The target is Superkiller.

Target sequence: MSKQYLTAHTIDNAHESAIYALGVTAEYTLTGSGSSAIKLHSTRDPTHPLLHTFDDAHKLGCHHIAVSKTGKRAVSAGFDGRMKIWDLENLEPNQEITSASKDGKTWPISLSADGSRCITGSHNGRVKVWDLDKTPVLQLREYETKNVFAMCVDLSSDGKLAASGHENGGVYIFNNETGRMAHSITGLIKPVRAVAFSPASKLLAVGGDFQVIAIYDVRSGEQVFNLVGHTSWVFSISWSETGHFLATSAFDGKTKVWSIESRSCVTTLGESGKPVFQVSFLPKLGSGEDLVTVGSSITYYREASGAQNG

Starting minibinder sequence: MDKKELEAAIEEFEEALRRYKEEHPEDSDEVDDLMEILNIMRRVFKPDNPEDVEIFAEFLEILKKEFDKMEEQ

The two are predicted to dock like this:
Amino acid sequence: MSKQYLTAHTIDNAHESAIYALGVTAEYTLTGSGSSAIKLHSTRDPTHPLLHTFDDAHKLGCHHIAVSKTGKRAVSAGFDGRMKIWDLENLEPNQEITSASKDGKTWPISLSADGSRCITGSHNGRVKVWDLDKTPVLQLREYETKNVFAMCVDLSSDGKLAASGHENGGVYIFNNETGRMAHSITGLIKPVRAVAFSPASKLLAVGGDFQVIAIYDVRSGEQVFNLVGHTSWVFSISWSETGHFLATSAFDGKTKVWSIESRSCVTTLGESGKPVFQVSFLPKLGSGEDLVTVGSSITYYREASGAQNG
Amino acid sequence: MDKKELEAAIEEFEEALRRYKEEHPEDSDEVDDLMEILNIMRRVFKPDNPEDVEIFAEFLEILKKEFDKMEEQ
Repeated sequence: MSKQYLTAHTIDNAHESAIYALGVTAEYTLTGSGSSAIKLHSTRDPTHPLLHTFDDAHKLGCHHIAVSKTGKRAVSAGFDGRMKIWDLENLEPNQEITSASKDGKTWPISLSADGSRCITGSHNGRVKVWDLDKTPVLQLREYETKNVFAMCVDLSSDGKLAASGHENGGVYIFNNETGRMAHSITGLIKPVRAVAFSPASKLLAVGGDFQVIAIYDVRSGEQVFNLVGHTSWVFSISWSETGHFLATSAFDGKTKVWSIESRSCVTTLGESGKPVFQVSFLPKLGSGEDLVTVGSSITYYREASGAQNG
Repeated sequence: MDKKELEAAIEEFEEALRRYKEEHPEDSDEVDDLMEILNIMRRVFKPDNPEDVEIFAEFLEILKKEFDKMEEQ
């Protein structure tokens, strides 16, 4: 049975430039662009009105946003090299994460489910783990990946594992409890743009400038299978909360949903031909596993129920 | 804008940054920062189609505006 989606709502002109950054909680859809503001639209209201704006959040624009599963905390990374923490309960700024200039500019970020831990990657290949519950913010770990641009990172839900993907095709899995590399995955020779742990952290999905979405077993570090269908750069990977489905978005404007059980694409979304920089499953608010994408617009997709097809 | 026009615009901007740095060594860190940001974006976007070129051109304009503010002091 294919998984079907309907375009539920599109917000055009949400930002003055392309939208690079996305973070989704049950209440808020946070977006960042080349403009200075981070905008918060309602996730649960079907008309998705703008609820709040963090004006002047990042002088040169925001390229990454991460949110906690609790929905209480966000972290943003901007082109200005600053990393900011946001209190989503009170809708106000909190601390900044400060890194030495010699470490390079932060690019990707991710948060643990409780929001206590953040992982960051830099263009100089620095991969760091931070304790966000300290004042000032405390660097807990730094993982050596040698001067290779860390283009994507992810932190397992419990914060015990970290993954990074690199411009040369390198993918690493780290154990935050021991501070050691658990796996060095080789064989991908093109930029890795997205890594994502499944909700139970048993699988790691890896995408980028190569032909497949590669799926690895986290415990062994071995490849289990590939998902074949994208023909352009994959920018973003999101797992459904159950771990049964994966959403991926690409440079060519296509977003694909994959069944892990059947190991195949079950739907393809998007007709614009413009890059889709991020995709995320929404926290489950109803019967469906809804999606949001960002690129030129913010687009919400509602899953059609099996009863409706049935 | 096509790929050739974008490359020329990038080179022109890089040249303007280098000249400003030579004339204003007290602002070296800020100029190096802008150059580093530009180079990161060139590595992230290696465009082979018109849509990627347009996105990079939009980003370049943002950097140019920030540089203009620096020049006004």

All structures and outcomes here are model predictions, and experiments might show something different.

The first mutant carries R43->N and V44->E in the binder's second helix. R43 lies against target F149 and forms a salt bridge with E167, while V44 touches target W107 and F149 and hydrogen-bonds through its backbone to R193. The mutant scores far below the starting design, which remains the reference. The model cannot place it reliably, perhaps because a carboxylate is costly to bury among aromatic rings and asparagine cannot replace the salt bridge.

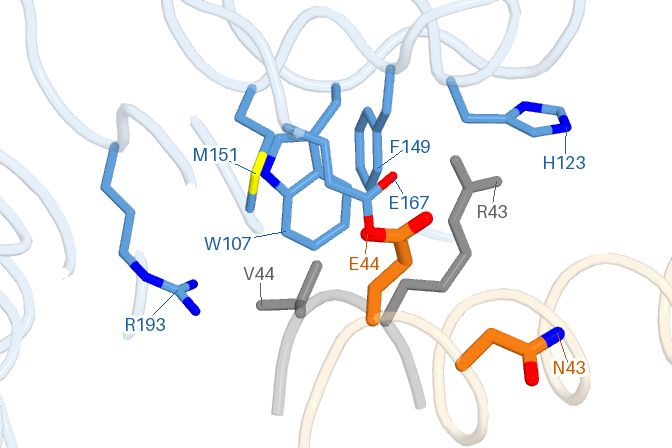
V44->E and R43->N are overlaid on the reference pose near target W107, F149 and E167, with old side chains gray, new ones orange and target residues blue. These views use one predicted model apiece and draw its polar contacts as dashes; the text counts only contacts that most of the models share.

The next mutant combines D33->E, M41->Q and N49->K. In helix 2, D33 pairs with target K105 and M41 rests on target F79 and W107; the loop residue N49 meets target F251. This combination ranks worse and is set aside. E33 keeps the salt bridge, but Q41 retains only F79, and K49 merely grazes target S232. Reduced contact with the target's aromatic rings may be responsible.

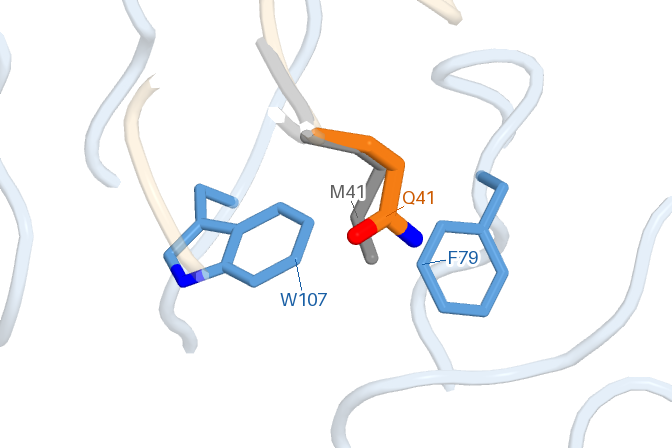
M41->Q is shown beside target F79 and W107.

I37->M and R43->V alter helix 2, where I37 touches target K105 and R43 pairs with target E167. By the model, this mutant is far less likely to bind. M37 shifts to target F79, and V43 contacts target F149, M151 and E167. Two salt bridges disappear, a plausible cause: the one at position 43 and another between binder E36 and target K105.

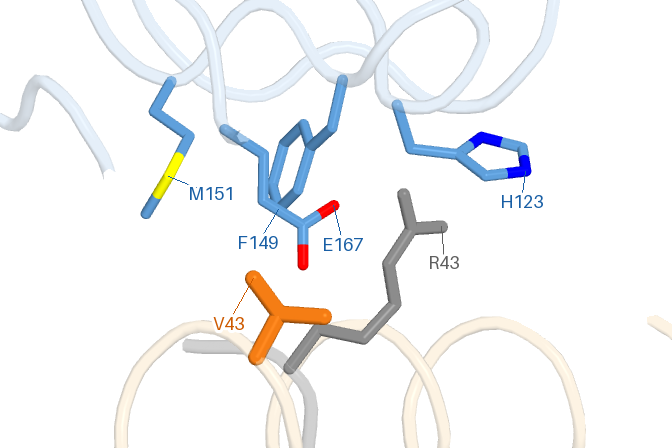
R43->V appears with target F149, M151 and E167.

In the binder's loop, D48->E changes a residue with no stable target contact, and N49->L changes one that touches target F251. The pair ranks better and becomes the reference. E48 still has no lasting partner, while L49 stays on F251. Leucine probably suits that ring better than a polar amide does, although the two mutations are not tested separately.

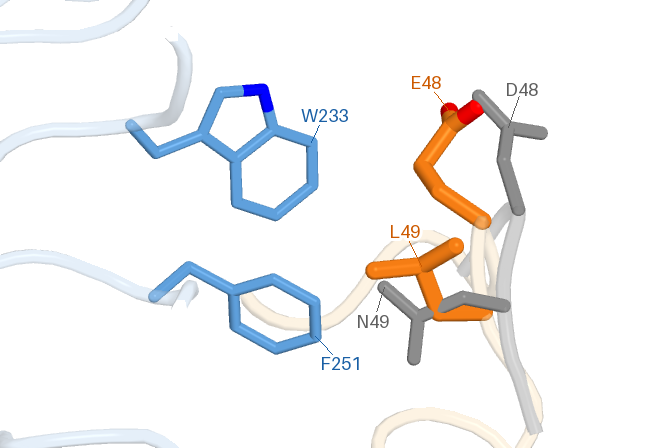
N49->L and D48->E are drawn with target W233 and F251.

I40->T and F45->V replace two hydrophobic residues of helix 2. I40 sits among target K105, W107, H123 and F149, and F45 meets target Y20 and F277. The result scores far below the reference. T40 hydrogen-bonds to H123 but loses K105 and F149, V45 loses Y20, and binder I37, M41 and L49 also give up contacts. The smaller side chains seem to leave the interface underfilled.

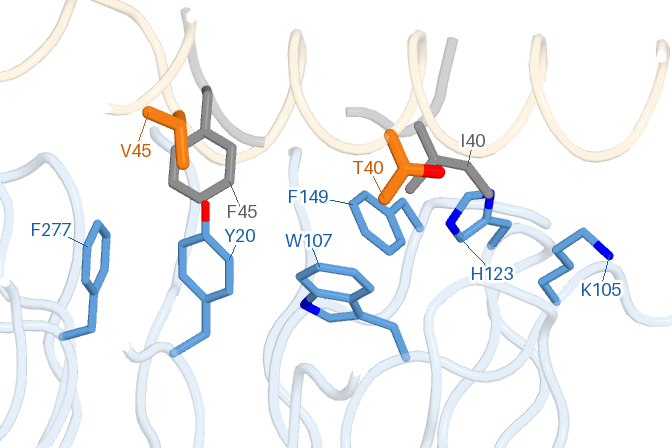
I40->T and F45->V are shown among target Y20, W107, H123 and F277.

Another mutant joins E14->K in helix 1 with D52->T in helix 3. E14 has no persistent target partner, whereas D52 lies against target F251. This design is more likely to bind, by the model, and both mutations enter the reference. T52 touches target W233 as well as F251, binder L49 moves from F251 to W233, and binder E51 reaches F251. Removing a charge beside these rings may help, though a contribution from K14 cannot be excluded.

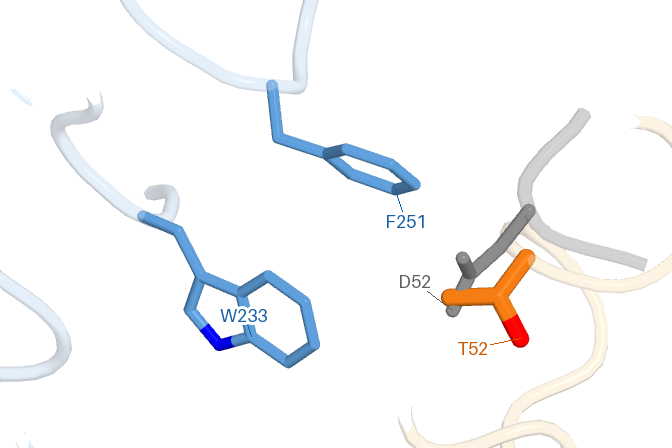
D52->T appears beside target W233 and F251.

E36->G, I40->F and F45->M all fall in helix 2. E36 pairs with target K105 and touches H123, I40 contacts both of these and F149, and F45 rests on target Y20 and F277. Together they rank far worse. G36 makes no stable contact, F40 trades K105 for target W107, and M45 only brushes target W233. Lost charge pairing and ring packing are likely costs, and glycine may also destabilize the helix.

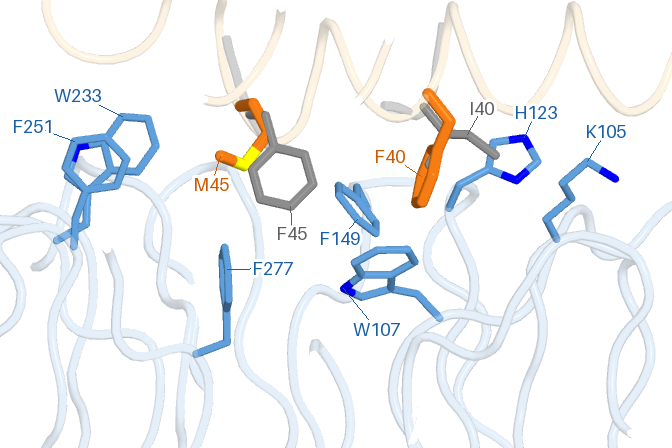
I40->F and F45->M are drawn with target W107, H123, F149, W233 and F277.

Helix 3 receives E58->I and I62->F. E58 touches target S17 and hydrogen-bonds to the backbone of A18, while I62 lies on target G34 and L60. The mutant scores below the reference. I58 loses its hold on the target, F62 meets target E16, S17 and G34, and binder E66 loses its salt bridge to target K59. The new ring contacts apparently do not repay the lost polar bonds.

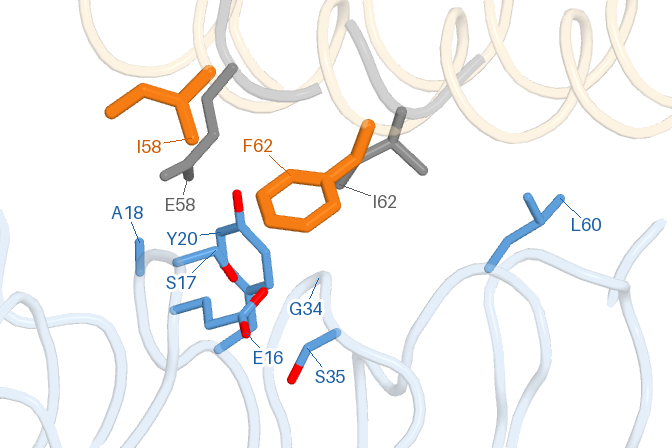
I62->F and E58->I are shown near target S17, A18, G34 and L60.

I40->F is now paired with V44->D. In the reference, I40 contacts target K105, H123 and F149, and V44, one turn along, contacts target W107 and F149. Binding is far less likely, by the model, and no dependable arrangement of the complex emerges. This echoes V44->E and suggests that the aromatic patch tolerates an acid poorly, though neither acid is tested alone.

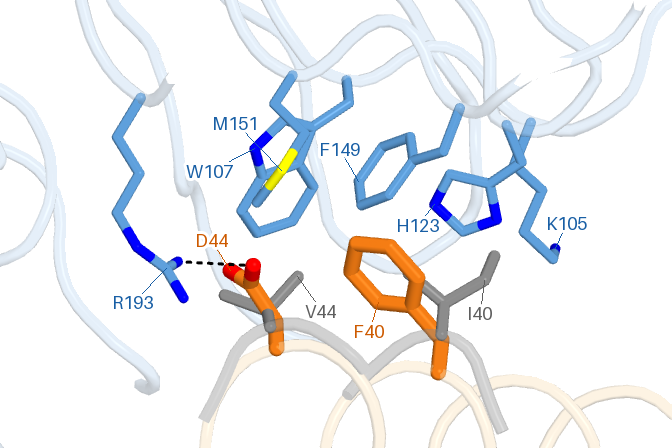
V44->D and I40->F appear with target W107, H123, F149 and R193.

E58->Y and E66->M exchange two glutamates of helix 3. E58 bonds to the backbone of target A18, and E66 pairs with target K59 while touching L60. This mutant ranks far worse. Y58 retains contact with target S17 and M66 with L60, but the hydrogen bond and salt bridge are gone, which probably accounts for the drop.

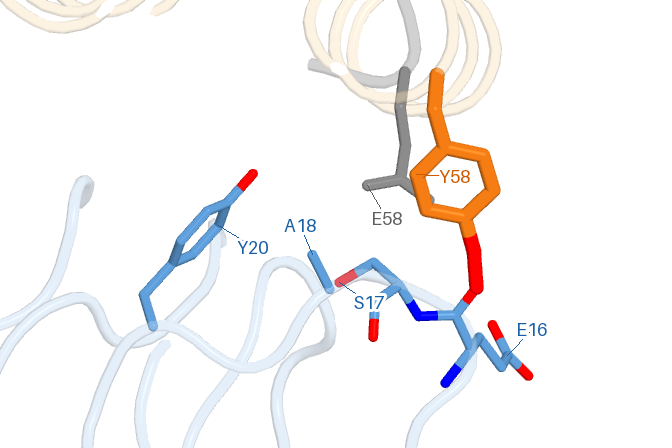
E58->Y is drawn beside target S17 and A18.

The next mutant carries M41->V, F45->W and K65->R. M41 touches target F79 and W107, F45 touches target Y20 and F277, and K65 in helix 3 has no regular partner. It scores above the reference and replaces it. W45 spans Y20, F79 and F277, V41 keeps only F79, and R65 gains no stable contact. The larger indole may fill the aromatic site more completely, with valine making room, but the gain belongs to the three mutations jointly.

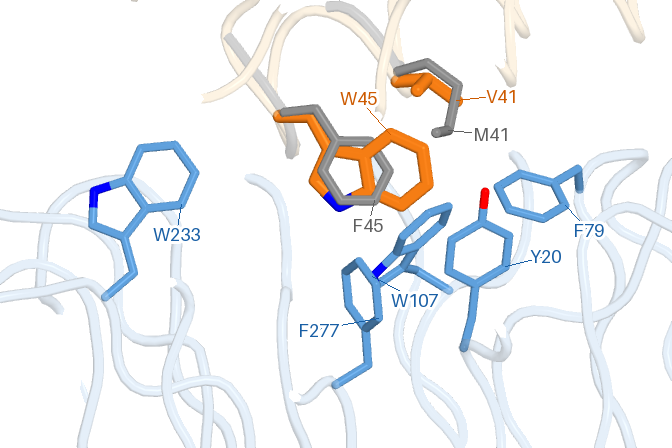
F45->W and M41->V are shown among target Y20, F79, W107 and F277.

R43->S and F59->Q affect both contacting helices: R43 meets target F149 and E167, and F59 rests on target F79. The mutant is less likely to bind, by the model. Q59 adds a hydrogen bond to target Y20, and binder W45 exchanges F79 for target F235. S43 keeps only F149, and the loss of salt bridges from binder positions 36, 43 and 46 probably outweighs the new bond.

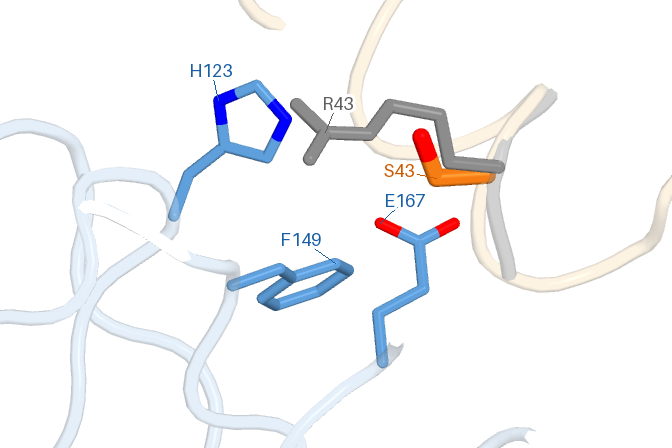
R43->S appears near target H123, F149 and E167.

In helix 3, I55->Y changes a residue lying on target F277, and E58->L changes the partner of target S17 and A18. The pair ranks worse than the reference. Y55 moves to target F251 and P275, and L58 makes no lasting contact. As with the other replacements of E58, the missing hydrogen bond is a likely factor.

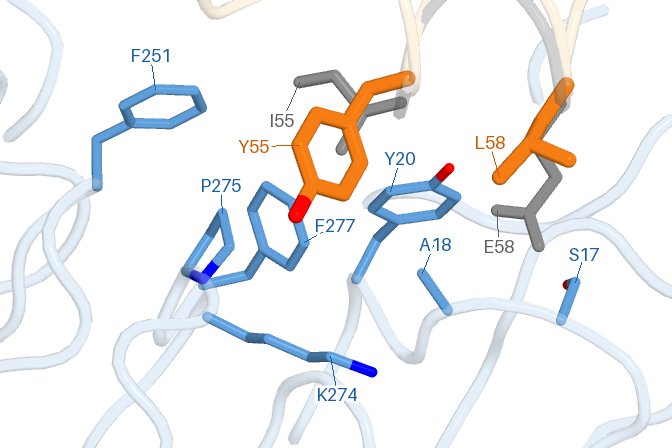
I55->Y and E58->L are drawn with target S17, A18, F251, P275 and F277.

D33->W, E36->W and E66->M replace three binder acids, the first two paired with target K105 and the third with target K59. The mutant scores far below the reference. Its placement is too uncertain for contacts to be read, but none of these neutral side chains can form a salt bridge with lysine, which offers a possible explanation.

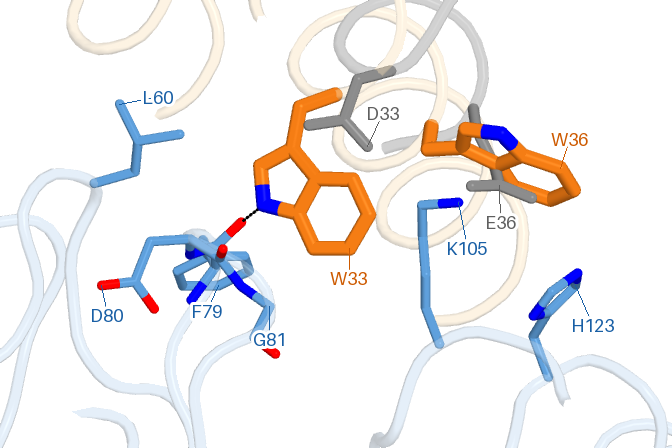
D33->W and E36->W are shown near target F79, D80, K105 and H123.

R43->W and I55->R remove one arginine and introduce another. R43 contacts target F149 and pairs with E167, while I55 lies on target F277. The design ranks far worse. W43 keeps F149 without the salt bridge, and R55 stays on F277. Moving a positive charge from an acidic partner to a nonpolar one plausibly costs at both sites.

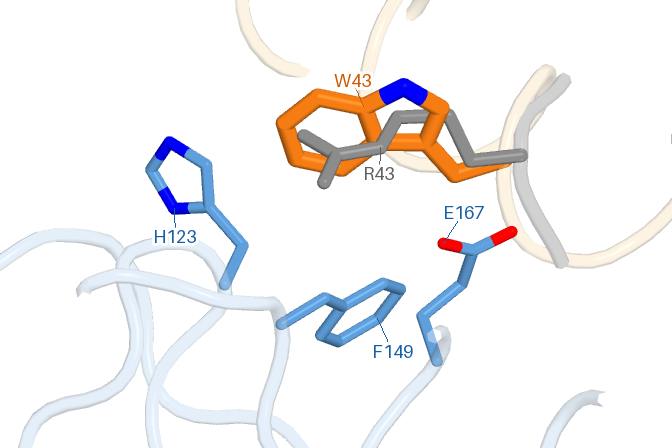
R43->W appears beside target H123, F149 and E167.

I37->V alters a helix 2 residue touching target D80 and K105, and L49->I alters a loop residue touching target W233. The mutant scores about level with the reference, which is retained. V37 contacts target L60, F79 and K105, and I49 remains on W233, suggesting that both sites accept similar aliphatic side chains.

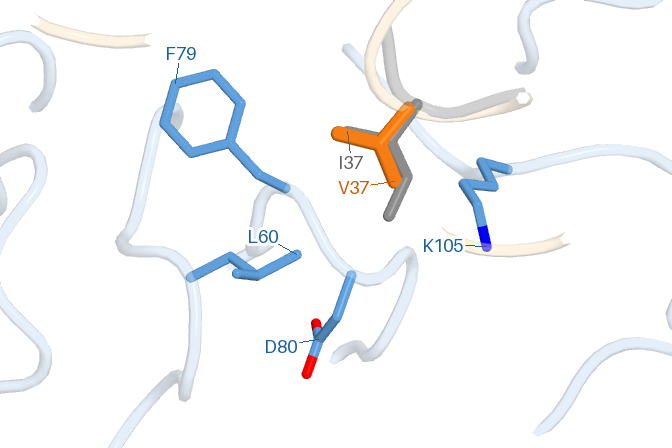
I37->V is drawn with target L60, F79, D80 and K105.

The best design therefore carries E14->K, M41->V, F45->W, D48->E, N49->L, D52->T and K65->R. It ranks far better than the starting design, and its interface is predicted with confidence.

Final sequence: MDKKELEAAIEEFKEALRRYKEEHPEDSDEVDDLMEILNIVRRVWKPELPETVEIFAEFLEILKREFDKMEEQ

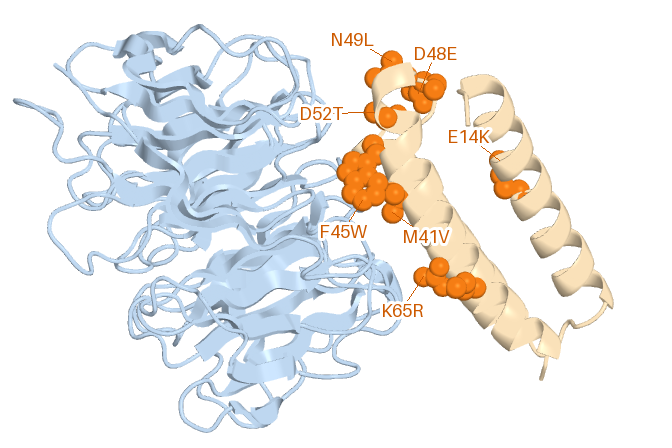
The final complex shows the target in pale blue and the binder in pale orange, with orange spheres marking side chains that differ from the start.

For this target, the predictions favor a binder that covers the aromatic surface with well-fitted, uncharged side chains. These are aliphatic I40 and V44 against target W107 and F149, a large ring at 45 reaching target Y20, F79 and F277, and I55 and F59 alongside it. Target W233 and F251 are suited by leucine or isoleucine at binder position 49 and threonine at 52.

Around this core, the predictions favor keeping the polar partners: binder D33 and E36 for target K105, R43 for target E167, E66 for target K59, and E58 for the backbone of target A18. They disfavor an acid at binder position 44, threonine or phenylalanine at 40, a smaller side chain at 45, and trading those polar partners for hydrophobic bulk. Because every mutant changes more than one residue, each single-position preference remains an inference.